The target was the RNA 2',3'-cyclic phosphodiesterase of a Nitrospirota bacterium.

Target sequence: MSGKGKEEKKEVKRLFFAVDLPGETLVRAGSLIDKFGISPAHVRFVHVNNLHISIKFLGDVGVKTIASLCEKAKEAVSGFGAIRLSIKGMGLFPNHTKPRIVWFGVGGETDKLARLESKLSKNIECLGFPADERPFTPHLTVGRVKSGSARGGLIRLVHNNRELKVGDAPVEVIHLYESRLGLYENRLGLCENRLGPGGAVYTKVESFPLSGAS

Starting minibinder sequence: NAEKAIEAFLSYFEKVLKAFGSSGEETAEAIDKLYEQFDKMYDELDKDGEDEEVEMFVQAFMGVVSKYEALKR

A model of the two together, with the target as the first chain:
Amino acid sequence: MSGKGKEEKKEVKRLFFAVDLPGETLVRAGSLIDKFGISPAHVRFVHVNNLHISIKFLGDVGVKTIASLCEKAKEAVSGFGAIRLSIKGMGLFPNHTKPRIVWFGVGGETDKLARLESKLSKNIECLGFPADERPFTPHLTVGRVKSGSARGGLIRLVHNNRELKVGDAPVEVIHLYESRLGLYENRLGLCENRLGPGGAVYTKVESFPLSGAS
Amino acid sequence: NAEKAIEAFLSYFEKVLKAFGSSGEETAEAIDKLYEQFDKMYDELDKDGEDEEVEMFVQAFMGVVSKYEALKR
């Protein structure tokens, strides 16, 4: 037995479950974000291609576990019909004193989405992802604050958009995404992995249609 | 570092969950401390590009605040 002094090379992917916005709502959200007029030096706004509602972050997942993960996720969502959500309102988190996250609100059948998240969490627990009883409140992150200089502008923006209606967001499928730093060309023409202006690069690993009867 | 900041945040998060069974003043105090720990944790995670890990904690934190506000009515 030589495993004690020798480790297998372990390949992992950083994975999370999320839902996408439908096309019309996605385009409108992106258009609104483009018009905010706040410097990228102060707020790192989410590129339209990265807008999503996060369901559950898994962290590093061994590639040999992914098939079992997908089986459990498919089982978890199989009893759910489509979940009707709406994207509306705008806010700052954790507060207006030192905001860190700029978000659009999520309304509609959010309790049903929370039940789906709970079922998913319980189903994958045996694979090494502890379920917990932390509350789940969906939101749509649209920006991440880099500088306190943005505070005044952000407060005005949220105030002017507190009645914002972005669109409907029916959830008919849950996605398993991989998150990676993007490849970017540096000043020497060499490609690098780094966090780009639009955030990480997200790649769909698997999709889980909601197919249960209502 | 990020690991210590996450541990501190989760410690206060557990205090908030316990406080819901006791008093509104104790809950409010625990939530105030949770704001402080989130701020430190955010700085560490954002530096490393851990956007989705941050989202996990934001969702949880929003959830306890929402629950607290509902209980105050």

All structures and effects on binding reported here were computed, not measured experimentally.

## Candidate 1

Given D51->E, predicted binding to the target rose. In binder helix 3, the glutamate kept the salt bridges to target R44 and R144, and its extra length apparently let it reach target L195 and hydrogen-bond to the A200 backbone. Although binder Y42 lost its hydrogen bonds to the target backbone, this candidate became the parent, the design receiving further changes.

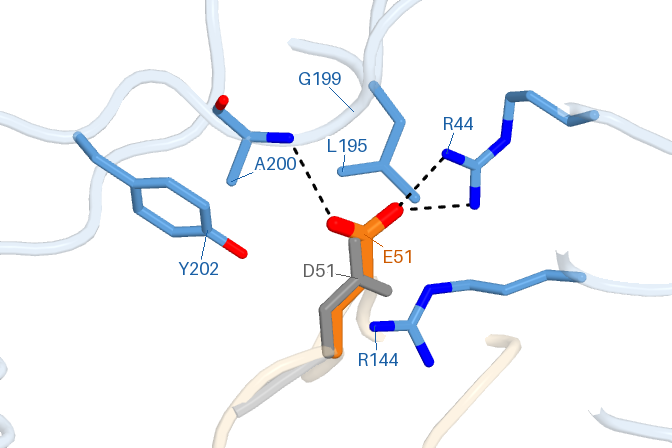
D51->E, with the old side chain in gray, the new in orange, and target residues including R44, R144, L195 and A200 in blue. Each close-up shows one of several predicted models, with close polar atoms joined by dashes; the discussion ignores those that don't recur across predictions.

## Candidate 2

The change modeled here was E55->H, and it appeared to impair binding severely. The helix 3 glutamate had hydrogen-bonded to target H139 and T141 and paired with R144. Histidine bonded to target S54 and T141, but neither it nor binder E51 retained a salt bridge to target R144, suggesting that negative charge mattered here.

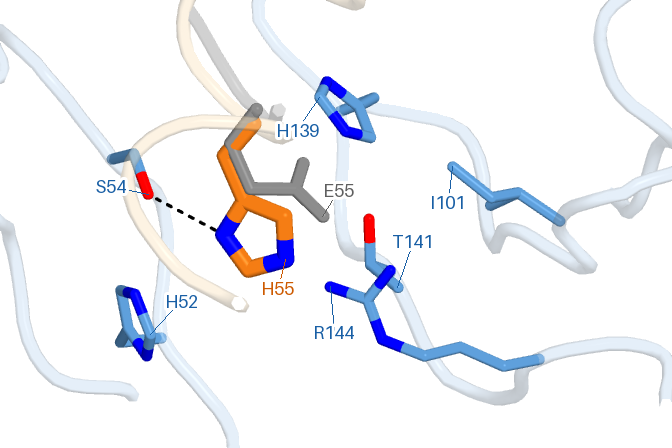
E55->H with target S54, H139, T141 and R144.

## Candidate 3

D39->Y with V64->L was computed against the parent, and the outcome was negative for binding. In helix 2, tyrosine replaced salt bridges to target K98 and R100 with packing and hydrogen bonds along the same loop. Binder residue 64 moved from target P135 to R134. The lost charge was a plausible, though unisolated, cause.

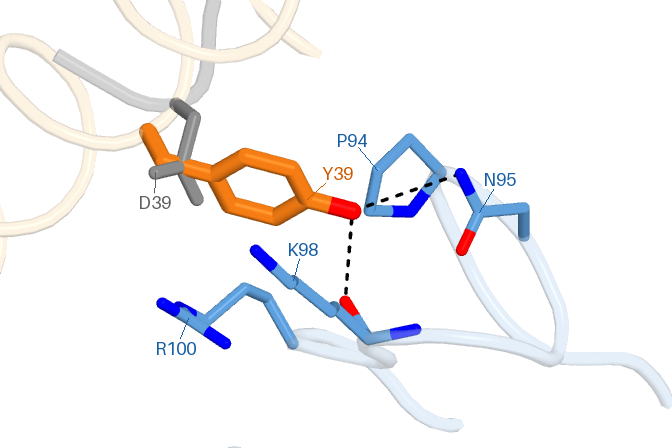
D39->Y with target P94, N95, K98 and R100.

## Candidate 4

Together, D48->E and F61->M weakened predicted binding. Binder residue 48 lost a marginal contact with target L181, while methionine lay against target F93 as phenylalanine had. An aromatic ring may have suited that partner better, but the contacts offered no clear explanation.

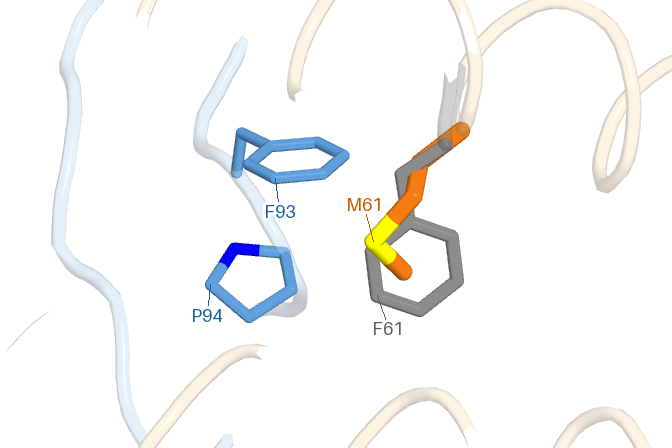
F61->M with target F93 and P94.

## Candidate 5

The predicted outcome of L10->V with Q59->R was a loss of binding. Valine in helix 1 still touched target R134. In helix 3, arginine formed salt bridges to target E117 and D132 but gave up glutamine's hydrogen bond to the S54 backbone. Binder E51 also lost its pairing with target R144, and these losses may have outweighed the new bridges.

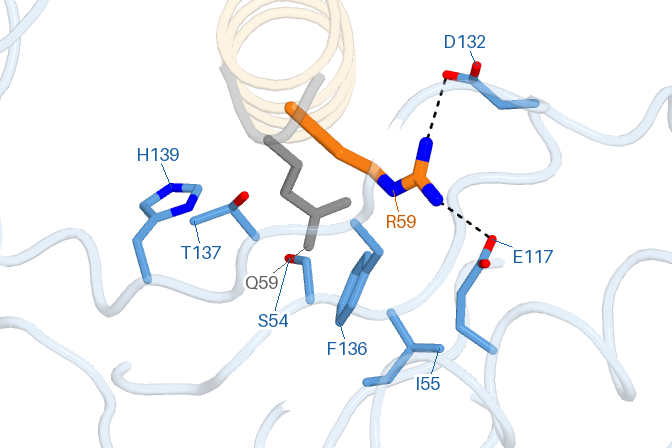
Q59->R with target S54, E117, D132 and F136.

## Candidate 6

With D46->F and E52->Y, the modeled association seemed to deteriorate. Binder residue 46 lost its salt bridge to target K146. Tyrosine at 52 forfeited hydrogen bonds to target H52 and S54 and bonded instead to the L15 and G59 backbones. The binder shifted on the target, perhaps to accommodate the ring.

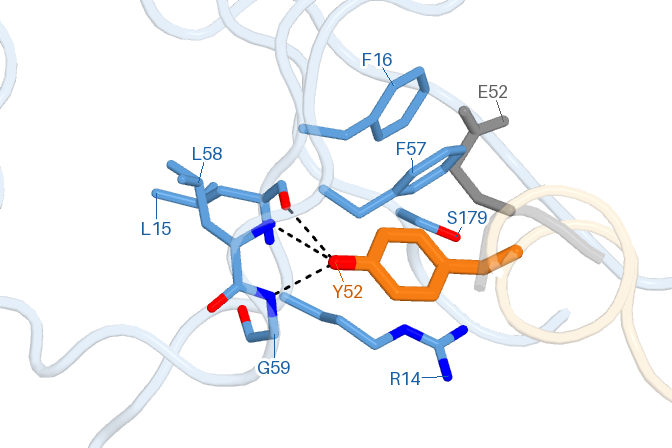
E52->Y with target R14, L15, F16, F57 and G59.

## Candidate 7

Given F13->L and E52->M, predicted binding dropped. Leucine in helix 1 no longer reached target R134 and P135. Methionine stayed against target F16 and F57 but lacked the hydrogen bonds to H52 and S54. As with tyrosine, packing seemed a poor substitute for those bonds, although neither replacement was tested alone.

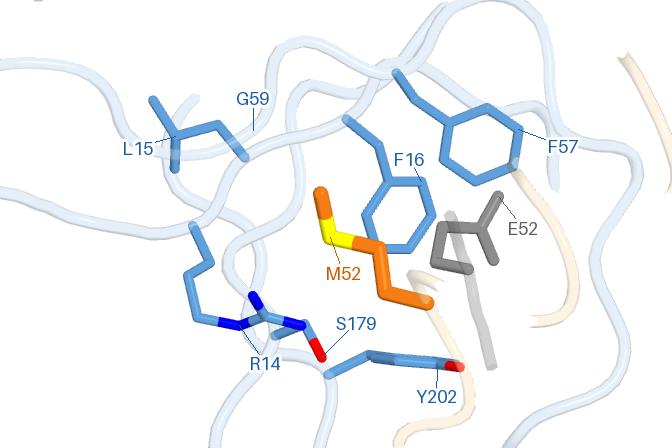
E52->M with target R14, F16, F57 and S179.

## Candidate 8

Modeled together, D43->Y, D48->T and E53->S appeared to impair binding. Salt bridges from binder D43 to target R100 and from binder E53 to target R14 both became hydrogen bonds, while residue 48 of the binder remained peripheral. Neutral side chains probably complemented these arginines less well.

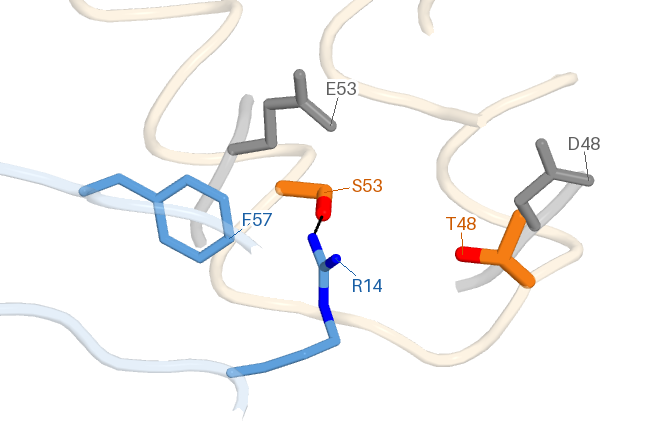
E53->S and D48->T with target R14 and F57.

## Candidate 9

Computed against the parent, E55->W with F61->I was strongly negative for binding. Tryptophan rested against target I101, T141 and R144 without glutamate's hydrogen bonds or salt bridge, whereas isoleucine maintained contact with target F93. Like candidate 2, this pointed to a need for an acid at binder position 55.

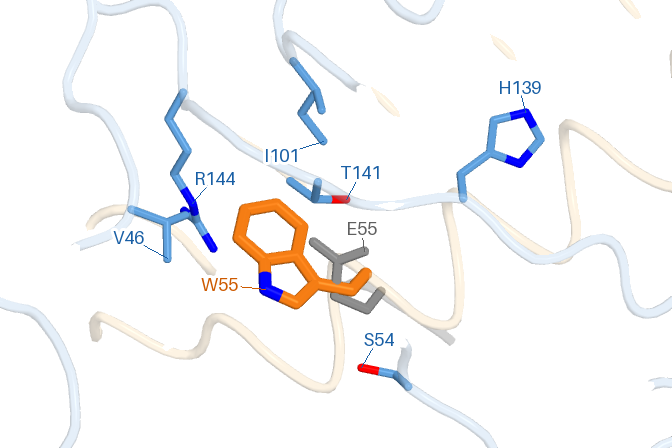
E55->W with target I101, H139, T141 and R144.

## Candidate 10

The combination of M56->S, V64->L and K67->M strengthened predicted binding. Along helix 3, residues 56 and 64 largely withdrew from target F57 and P135, respectively, while M67 of the binder settled against that proline, where lysine had made no stable contact. This nonpolar pairing may have helped, but no change was isolated. All three were carried into the new parent.

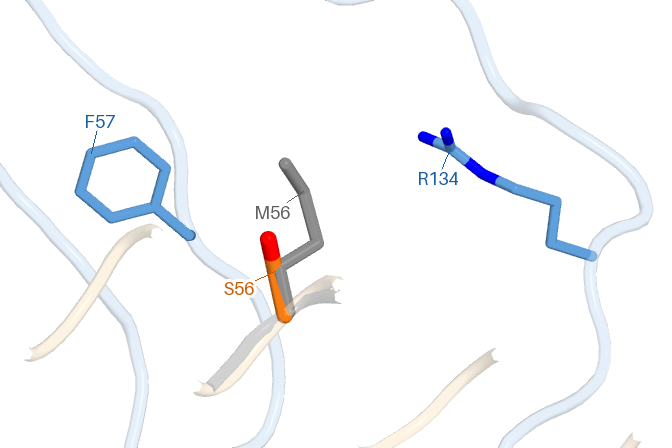
M56->S with target F57 and R134.

## Candidate 11

The outcome of E55->D with V65->Q was a predicted gain in binding. Aspartate lost the hydrogen bond to target H139 but preserved the bond to T141 and the salt bridge to R144. Glutamine, replacing a valine with no lasting target contact, met target F93 and hydrogen-bonded to the P94 backbone. Either change could have contributed, and this candidate became the parent.

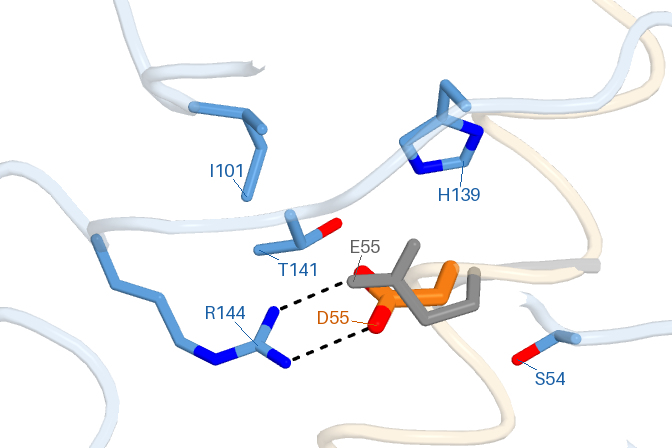
E55->D with target H139, T141 and R144.

## Candidate 12

With D46->F and Q59->H, the computed association seemed to worsen. Phenylalanine exchanged the salt bridge to target K146 for packing against R44, R144 and K146. Histidine kept the backbone bonds to target S54 and T137 and added contacts including P138 and H139. The contacts alone did not establish which change was responsible.

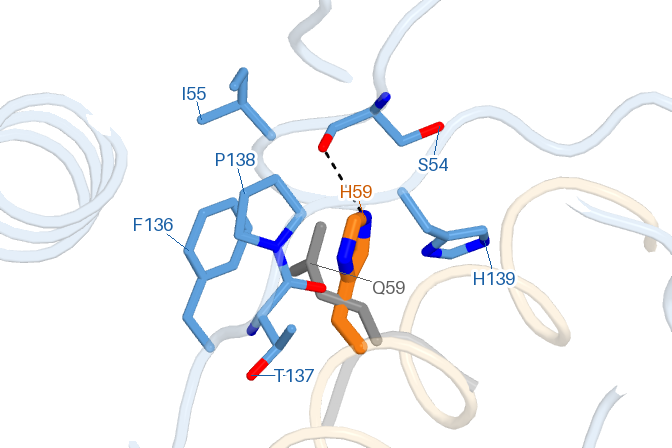
Q59->H with target S54, F136, T137, P138 and H139.

## Candidate 13

Given F38->R, predicted binding dropped sharply. Arginine in helix 2 still lay against target F93 and P94, but neighboring binder Y35 lost contact with target P94 and N95. Placing a charge on this nonpolar patch was probably costly.

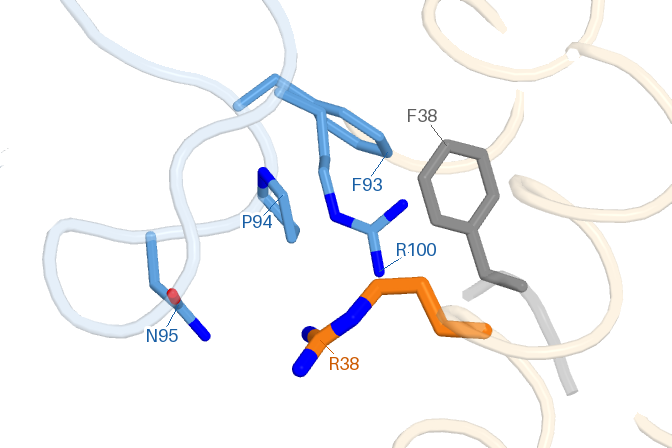
F38->R with target F93, P94, N95 and R100.

## Candidate 14

This model combined F13->L, Y35->S and V58->S, which appeared to impair binding. Binder residue 13 lost target P135, binder residue 35 only grazed target P94 and N95, and binder residue 58 kept target F93 but lost H139. The smaller side chains presumably left the interface less well filled.

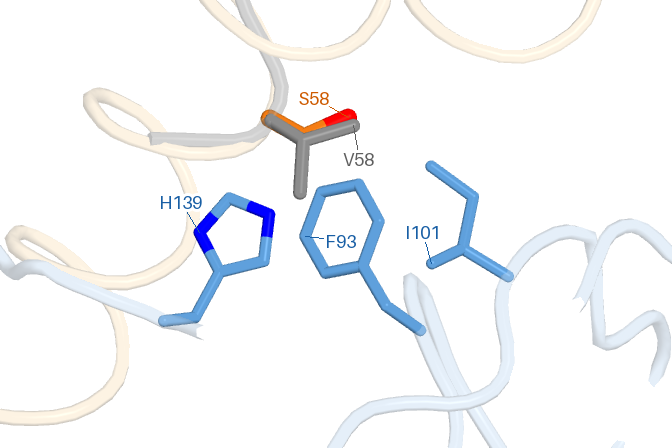
V58->S with target F93, I101 and H139.

## Candidate 15

D46->F with V58->T was computed against the parent, and binding was essentially flat. Threonine, similar to valine in shape, preserved the contacts with target F93 and H139. Phenylalanine again traded a salt bridge for packing, and its tolerance here hinted that Q59->H had been the liability in candidate 12. The parent was retained.

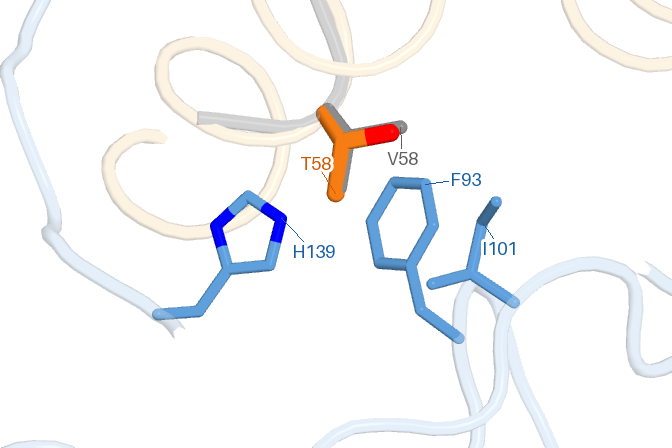
V58->T with target F93, I101 and H139.

## Candidate 16

A60->S left predicted binding about unchanged. Serine in helix 3 kept alanine's contact with target R134 and added a hydrogen bond, which may merely have replaced one to water. The change was not carried forward.

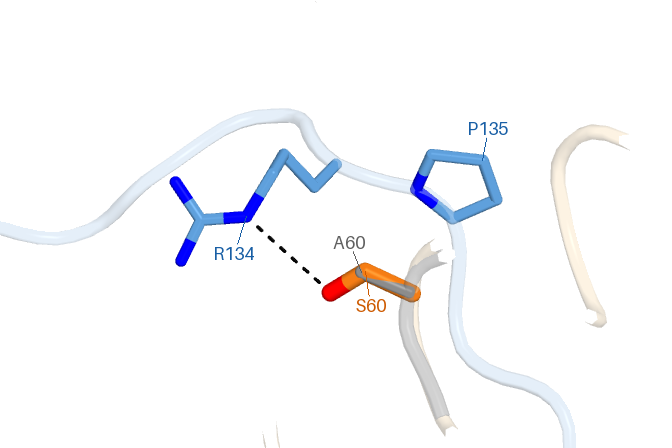
A60->S with target R134 and P135.

## Candidate 17

The computed outcome of F13->E, D39->N and E53->Q was a loss of binding. Glutamate gained a salt bridge to target R134 but no longer touched P135. The two amides hydrogen-bonded to target R100 and R14, where the acids had formed salt bridges with K98, R100 and R14. Removing those charges was a likely contributor, consistent with candidates 3 and 8.

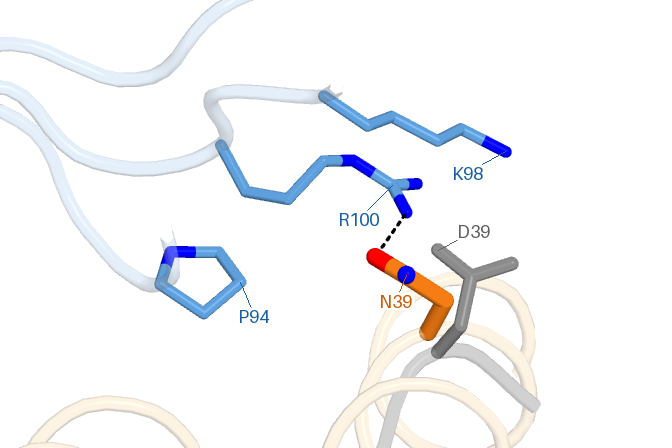
D39->N with target P94, K98 and R100.

## Final design and target preferences

Candidate 11 was the best overall, with predicted binding far better than that of the start and a confidently modeled interface. It carried D51->E, E55->D, M56->S, V64->L, V65->Q and K67->M.

Final sequence: NAEKAIEAFLSYFEKVLKAFGSSGEETAEAIDKLYEQFDKMYDELDKDGEEEEVDSFVQAFMGLQSMYEALKR

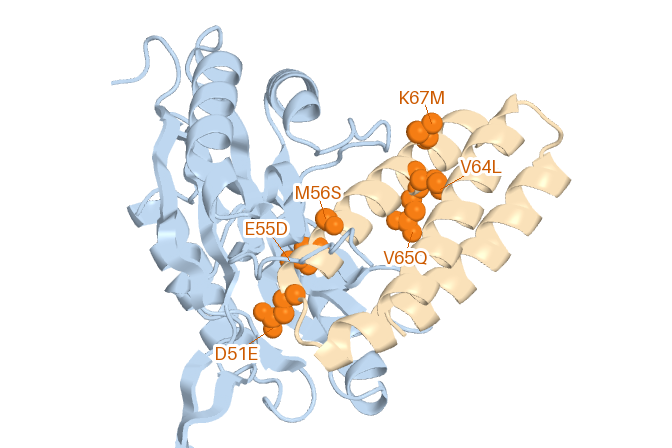
The final complex, with the target in pale blue, the binder in pale orange and side chains differing from the start as orange spheres.

The predictions favored binder acids facing the target's basic residues: E51 at target R44 and R144, an acid at 55 beside target T141 and R144, and, less certainly, D39, D43 and E53 at target K98, R100 and R14. They also favored retaining binder E52 and Q59, which hydrogen-bonded around target S54.

Around target F93 and P94, the favored binder offered aromatic Y35, F38 and F61, valine or threonine at 58, and glutamine at 65. Nonpolar binder F13 and M67 covered target P135. Most of these preferences were inferred from combined changes.

The predictions weighed most heavily against arginine at binder position 38 and against designs with a ring replacing the acid at 55. Designs that traded several salt bridges for neutral contacts, or shrank several packing residues at binder positions 13, 35 and 58, were also disfavored.